# Mutating an antibody Fv against a bacterial nucleotidyltransferase domain

The target is a bacterial polymerase beta nucleotidyltransferase domain-containing protein: MMTIDTASANDRFGLKPHTISAIQKVFARHPEIRQAVLYGSRAKGTYRPGSDIDLTLFGDALTYTRLDRIETEIDDLLLPYTVDLSLHAQIDNTDLLDHIQRVGQVFYQRDEFEAT

The starting binder is an antibody Fv: VH: QVQLTESGPGLVAPSQSLSITCTVSGFSLTSYSDHWVRQPPGKGLEWLVVILSDGTTKYNSALKSRLSISKDNSKSQVFLKMNSLQTDDTAMYYCARLDLMGYWGQGTTLTVSS VL: DIELTQSPATLSVTPGDSVSLSCRASQSNIFQFHWYQQKSHESPRLLIKYVNQLESGIPSRFSGSGSGTDFTLSINSVETEDFGMYFCQQIYASARTFGGGTKLEIK

In silico complex, binder last:
Amino acid sequence: MMTIDTASANDRFGLKPHTISAIQKVFARHPEIRQAVLYGSRAKGTYRPGSDIDLTLFGDALTYTRLDRIETEIDDLLLPYTVDLSLHAQIDNTDLLDHIQRVGQVFYQRDEFEAT
Amino acid sequence: QVQLTESGPGLVAPSQSLSITCTVSGFSLTSYSDHWVRQPPGKGLEWLVVILSDGTTKYNSALKSRLSISKDNSKSQVFLKMNSLQTDDTAMYYCARLDLMGYWGQGTTLTVSS
Amino acid sequence: DIELTQSPATLSVTPGDSVSLSCRASQSNIFQFHWYQQKSHESPRLLIKYVNQLESGIPSRFSGSGSGTDFTLSINSVETEDFGMYFCQQIYASARTFGGGTKLEIK
């Protein structure tokens, strides 16, 4: 019995599991990314089918140059969504920071192996 | 291996300025952030500031007006400055890399006393 | 500003006892919550990251748990090398906040 439809009934963020996995696989290739946190309408459950995927990236080693590379890899997935990426440490807007704190949900967290 | 080593003046009079240097080895300041944390004698830890790999800085808001941080990537050095020292600034000052593995220096003691 | 309140301030135990240290955050939905150990005359040492992930080289007798505003560090069967200070930490917008600490001491 396929669980994709159950995930569709309980779809995380209104996204199919393969969409989530594809994005997570891009993040896994960039060790500077410690976490990615989803916010906005998909985190609140107020999204529409075409709503953006709003993600903010945590990692003290992240740079805008690295972000550009990550964005290119996300674009290459050819997803039917706009994926809005930001660097959390660079956000100055306190309302946005409060929103992320209030509704944000962990989308990706790097698994750190012992002494590897 | 990764090492961080703080050096500073030890004893400073009130109202003067602190300058301490963190010298790092085993990693590049263009790839990792550097933090400063202090600990008054017998007390807890207080985070002061970070300088990220790209030079972006974030400060403890309560201390921001007195602090500045900079670095020289080619010399592997991070510089902390604090103005208008008072006796309650007496503490152990640590530099640390908090991303991945949690590396800390041994710390350097600052005593603010007349 | 986010505050972290640790309790108790001091825990006196005999080696072999199991203990729990509490940290309460002033805001919920904390993504980056960590625990540090500091032994006498040493620099702090990361124990647990992201609430419940043991740092490399930390003994399995340490564990972390919690959600919302309430977080716990547990030590199953305290050993003599475990005595010292324990600090919780939260990260928000790159700023770090430490709790006031709990001293674990021999009874």

Numbering runs sequentially along each chain. Binder residues are labelled heavy or light, and the rest belong to the target. All structures and outcomes here come from a prediction model, so real binding may differ.

The site combines strand residues R34, Q35, V37 and F58, the loop around D60, and helical patches around A89 and Q101. At the start, heavy S33 and heavy H35 hydrogen bond to D60, and light R96 forms a salt bridge with it. Heavy D99 pairs with R34, CDR-H2 reaches A89 and Q90, and light F31 and light Y92 provide aromatic packing. Each variant is built on and compared with the best so far, called the working design.

## 1. Heavy L100I/light R96A

This pair is predicted to destabilize the complex. Heavy L100 in CDR-H3 rests against R34, while light R96 in CDR-L3 balances the charge of D60. Isoleucine branches closer to the backbone and alanine cannot form a salt bridge, so either could matter, but the variant has no reliable pose to inspect. The starting Fv stays.

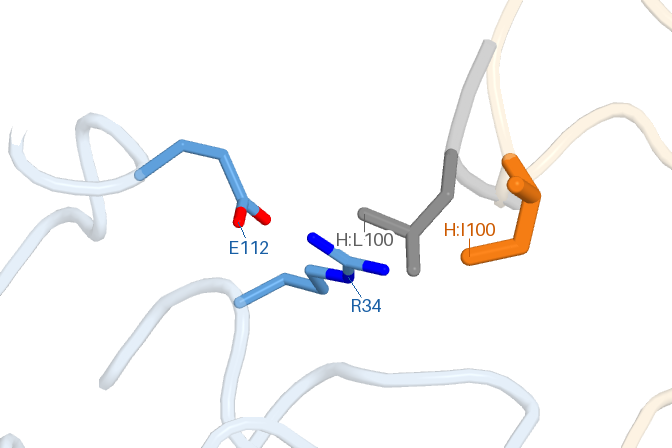
Heavy L100I near target R34 and E112, with the old side chain gray, the new one orange and target residues blue. Throughout, dashed lines are the polar contacts of just the one model drawn; the text counts only contacts that most of the models share.

## 2. Heavy K58R/light R96P

The variant is expected to be a stronger binder. In CDR-H2, heavy K58 hydrogen bonds to the backbone of A89, whereas heavy R58 reaches both A89 and I91, plausibly because its guanidinium group can span neighboring carbonyls.

Light P96 gives up the D60 salt bridge, so that contact is dispensable in this setting. Light Y92 also picks up H88. The mutations' effects cannot be separated, and both enter the working design.

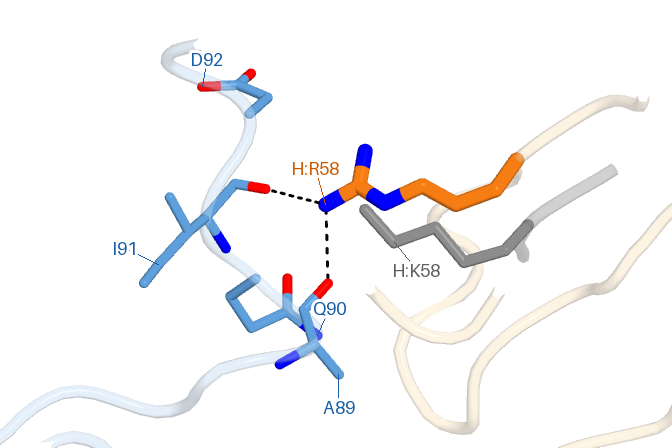
Heavy K58R beside target A89, Q90, I91 and D92.

## 3. Heavy R58Y/light A95Y

These mutations are expected to reduce affinity sharply, and no trustworthy pose emerges. Tyrosine removes the arginine that bonds to A89 and I91. A second ring replaces light A95, a small CDR-L3 residue with no consistent target contact. Lost hydrogen bonds and crowding are both possible causes, and neither mutation is kept.

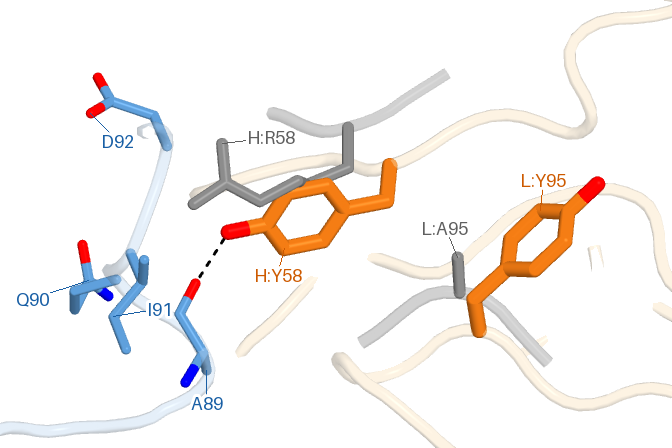
Heavy R58Y/light A95Y, shown with target residues A89 to D92.

## 4. Heavy S33Y/light P96R

This combination is predicted to stabilize the complex greatly. Heavy S33 in CDR-H1 offers only a hydrogen bond to D60. Heavy Y33 packs against D60 and A89, bonds backbone to backbone with D60, and hydrogen bonds to the L62 backbone. A large ring with a polar tip appears to suit this loop.

Meanwhile, light R96 restores its salt bridge to D60, and heavy H35 bonds to the same aspartate. Either mutation could drive the gain, and both are carried forward.

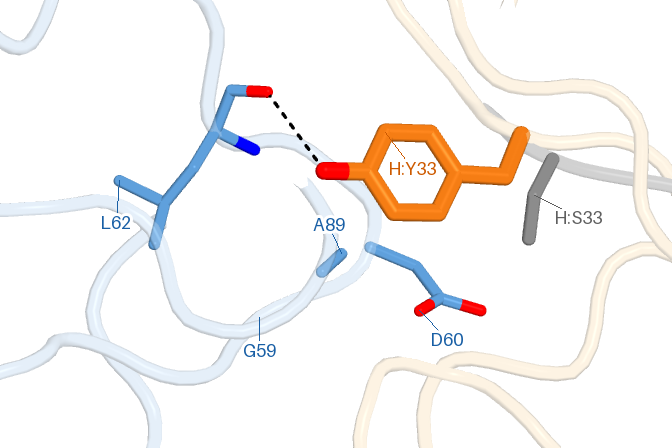
Heavy S33Y with target G59, D60, L62 and A89.

## 5. Heavy L98V/heavy D99G

By the score, this CDR-H3 variant is far inferior. Heavy L98 only grazes D60, but heavy D99 packs against it and forms a salt bridge with R34. Glycine removes that charge and may loosen the loop, making it the likelier culprit. With two mutations and no dependable pose, that remains an inference. The working design is unchanged.

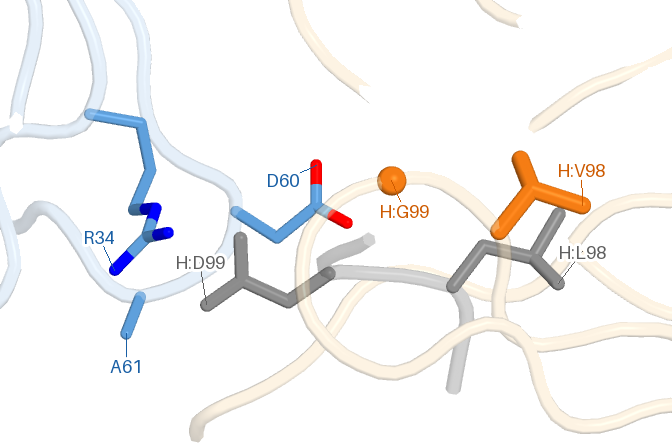
Heavy L98V/heavy D99G near target R34, D60 and A61.

## 6. Heavy S31F/light Q32I

A much weaker binder is expected here. Light Q32 in CDR-L1 hydrogen bonds to Q35 and packs against Q35 and F58. Isoleucine keeps only the F58 contact, suggesting that a purely nonpolar side chain serves just part of this mixed surface. Light Y92 also loses its bond to the Q101 backbone.

In CDR-H1, heavy F31 merely brushes D60, A61 and T63, as the serine does. Both mutations are dropped.

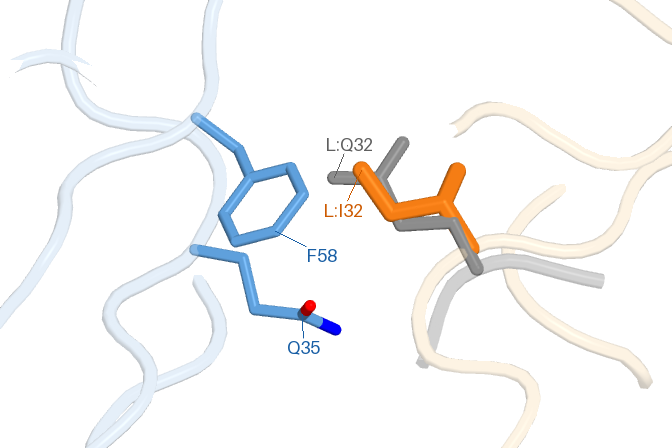
Light Q32I beside target Q35 and F58.

## 7. Heavy Y33A/light A93T

The pair is predicted to destabilize the complex severely, leaving the pose uncertain. Alanine strips away the ring and hydroxyl that heavy Y33 brings to the D60 loop. Light A93 in CDR-L3 bonds to H88 through its backbone, which threonine could also do if its branch fits. Losing the tyrosine is the simpler explanation, though it is not isolated. Neither mutation is retained.

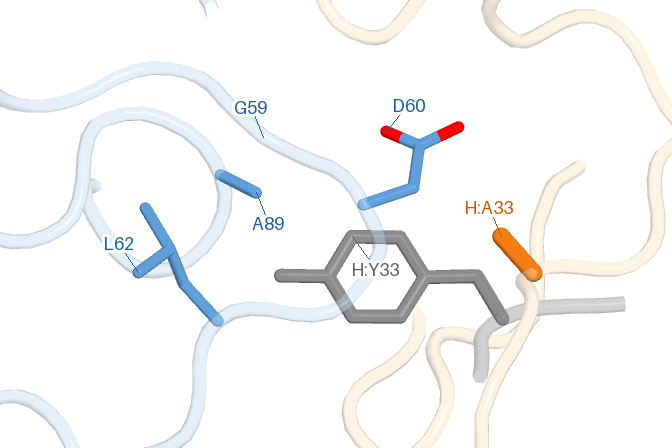
Heavy Y33A with target G59, D60, L62 and A89.

## 8. Heavy R58Y

Alone, this mutation is expected to reduce affinity substantially. Again there is no reliable pose, so it may also have been enough to account for variant 3. The backbone at A89 and I91 seems to prefer a flexible, positively charged hydrogen bond donor to a rigid ring. Arginine stays.

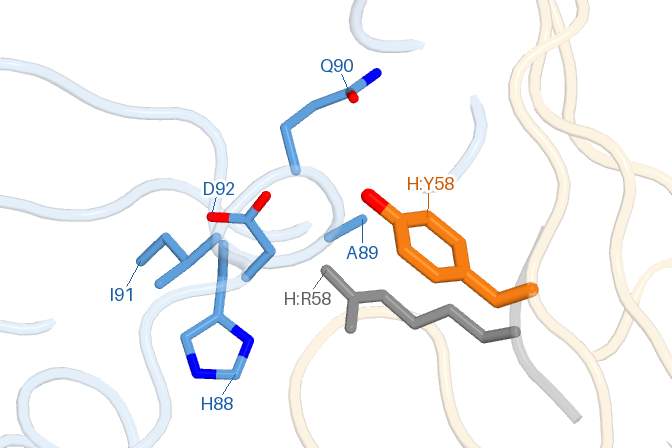
Heavy R58Y beside target residues H88 to D92.

## 9. Heavy Y33H/light F31Q

This variant ranks as far inferior by the score. Histidine is shorter than heavy Y33 and may not reach the L62 backbone. Glutamine replaces light F31, the CDR-L1 ring lying against V37, I100, Q101 and G104, and probably suits that largely nonpolar patch less well. No convincing pose shows which loss matters more, and both original rings remain.

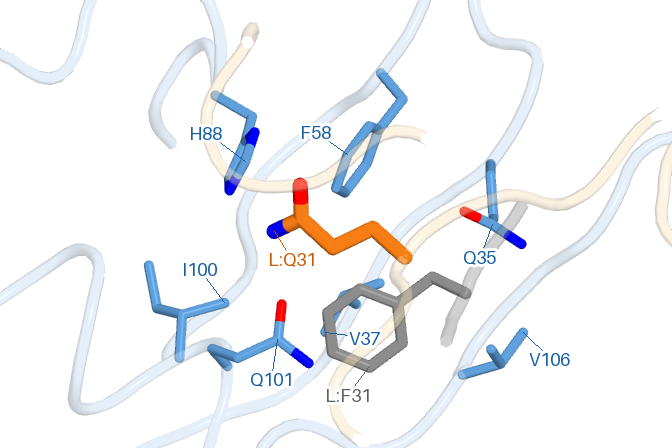
Light F31Q laid onto the earlier design's pose, with target residues including V37, F58, I100 and Q101.

## 10. Light Q32A/light I91D

Predicted affinity is greatly reduced. Light A32 loses the hydrogen bond to Q35 and hardly reaches Q35 or F58. In CDR-L3, light I91 has no regular target contact, while light D91 sits against F58, where a carboxylate is probably a poor partner for the nonpolar ring.

Light N29 also loses its bonds to the Q101 and G104 backbones. A few new contacts elsewhere apparently fail to compensate, and the pair is discarded.

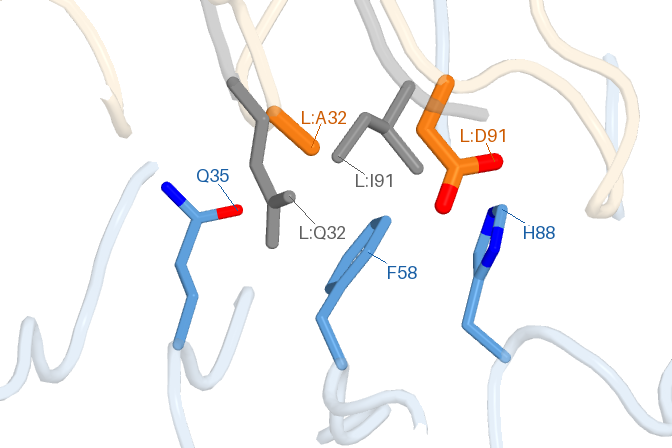
Light Q32A/light I91D near target Q35, F58 and H88.

## 11. Heavy S31A/light S28D

The result is expected to be a weaker binder. Heavy A31, like the serine, stays at the fringe of the D60 loop. Light D28 in CDR-L1 retains the backbone hydrogen bond to Q101. These nearly identical contacts do not explain the decline. Both serines are kept.

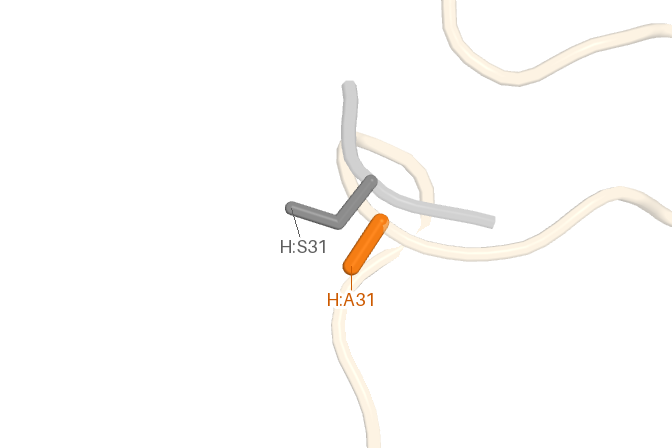
Heavy S31A, with no target residue close enough to be drawn.

## 12. Heavy Y33N/heavy D54L

These mutations are predicted to destabilize the complex markedly. Heavy N33 bonds to Q90 and the A89 backbone in place of the tyrosine's contacts with D60 and L62. In CDR-H2, heavy L54 cannot make the aspartate's hydrogen bond to Q90 and only skims Y64 and Q90.

The pose shifts, bringing CDR-H2 against D92 and separating heavy H35 from its hydrogen bond to D60. The new polar contacts seem a poor trade, and the working design stands.

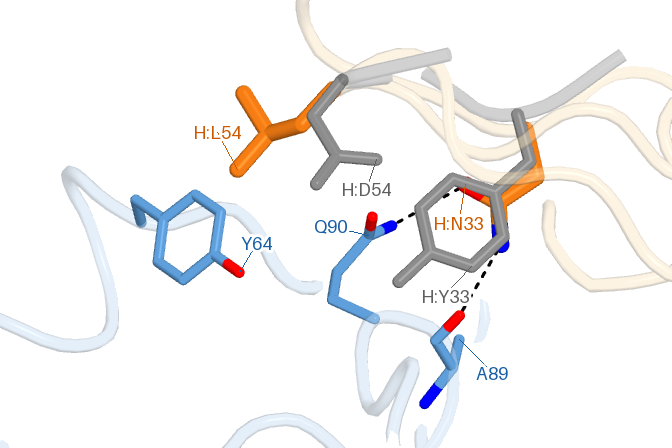
Heavy Y33N/heavy D54L with target Y64, A89 and Q90, the old binder laid onto the new pose.

## 13. Light F31L/light R96G

This variant is expected to be a far weaker binder. Light L31 preserves most of the phenylalanine's contacts but no longer packs against Q101. Light G96 loses the D60 salt bridge, and heavy Y33 and heavy H35 lose their bonds to D60 too.

That suggests the arginine helps organize this cluster. However, variant 2 improves without it, and the leucine may share the blame. Neither mutation is adopted.

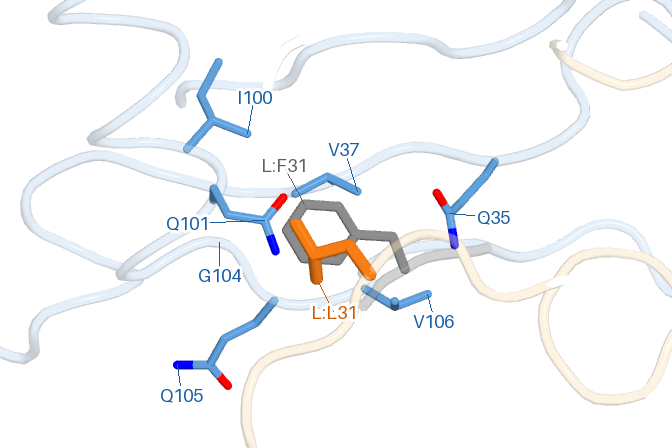
Light F31L among target residues including Q35, V37, I100, Q101 and G104.

## 14. Heavy S31V

Valine here is expected to reduce affinity. It packs against A61, which serine only grazes, so added contact does not guarantee a gain. Phenylalanine and alanine also appear in inferior variants, hinting that this edge position prefers a small polar group, although only valine is tested alone. Serine remains.

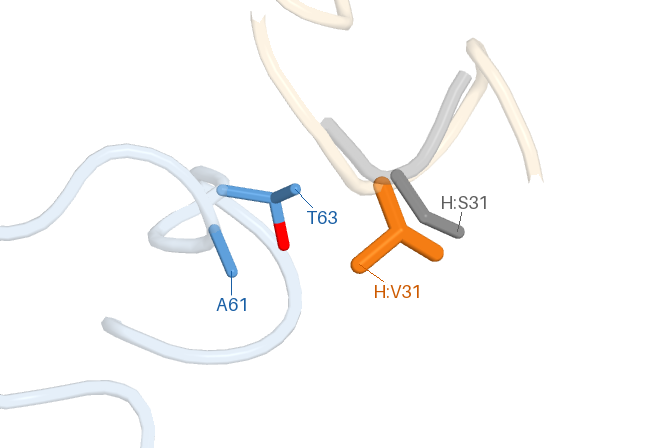
Heavy S31V next to target A61 and T63.

## 15. Light Q32E

This mutation is expected to enhance affinity. Glutamate is about the size of glutamine and keeps the F58 packing, but exchanges the Q35 hydrogen bond for packing and a salt bridge with R34. Charge complementarity is the likely benefit, and neither isoleucine nor alanine can supply a polar contact here.

Heavy D99 also gains a salt bridge to R110, and light Q53 bonds to Q109. The mutation joins the working design.

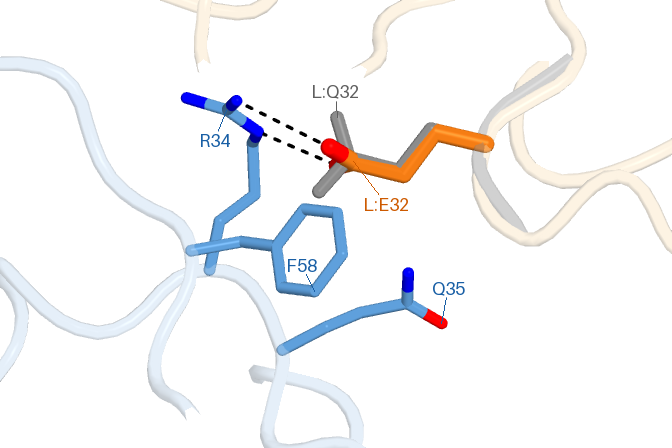
Light Q32E with target R34, Q35 and F58.

## The final design

Variant 15 is the best overall, far superior to the start by the score and with a confidently predicted interface. It carries heavy S33Y/heavy K58R/light Q32E, with light R96 back in place.

Its sequence is: VH: QVQLTESGPGLVAPSQSLSITCTVSGFSLTSYYDHWVRQPPGKGLEWLVVILSDGTTRYNSALKSRLSISKDNSKSQVFLKMNSLQTDDTAMYYCARLDLMGYWGQGTTLTVSS VL: DIELTQSPATLSVTPGDSVSLSCRASQSNIFEFHWYQQKSHESPRLLIKYVNQLESGIPSRFSGSGSGTDFTLSINSVETEDFGMYFCQQIYASARTFGGGTKLEIK

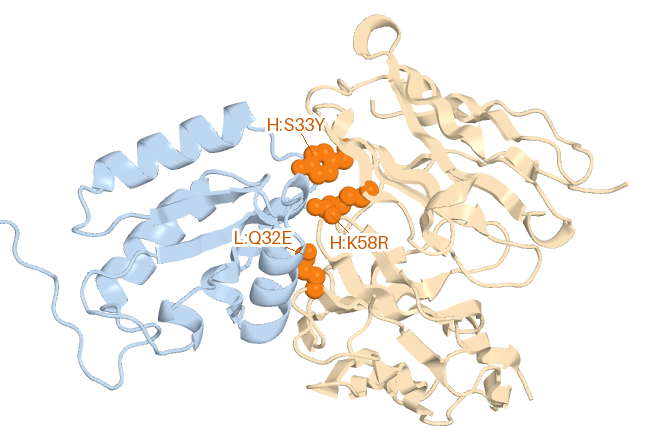
The final complex, with the target pale blue, the binder pale orange and side chains that differ from the start as orange spheres.

## What this target wants

Around D60, the predictions favor tyrosine at heavy 33, supported by heavy H35 and light R96. At A89 and I91 they favor arginine at heavy 58 to bond to the backbone, with polar heavy D54 and heavy T56 meeting Q90. The basic R34 and R110 suit acidic partners: light E32 pairs with R34, and heavy D99 with both. Light F31 covers the V37 and I100 patch, and light Y92 packs against H88, L97 and Q101.

The predictions disfavor tyrosine at heavy 58 and valine at heavy 31, each tested alone. Paired mutations also argue, less directly, against shrinking heavy Y33, replacing light F31, removing the charge of heavy D99, or making light 32 nonpolar.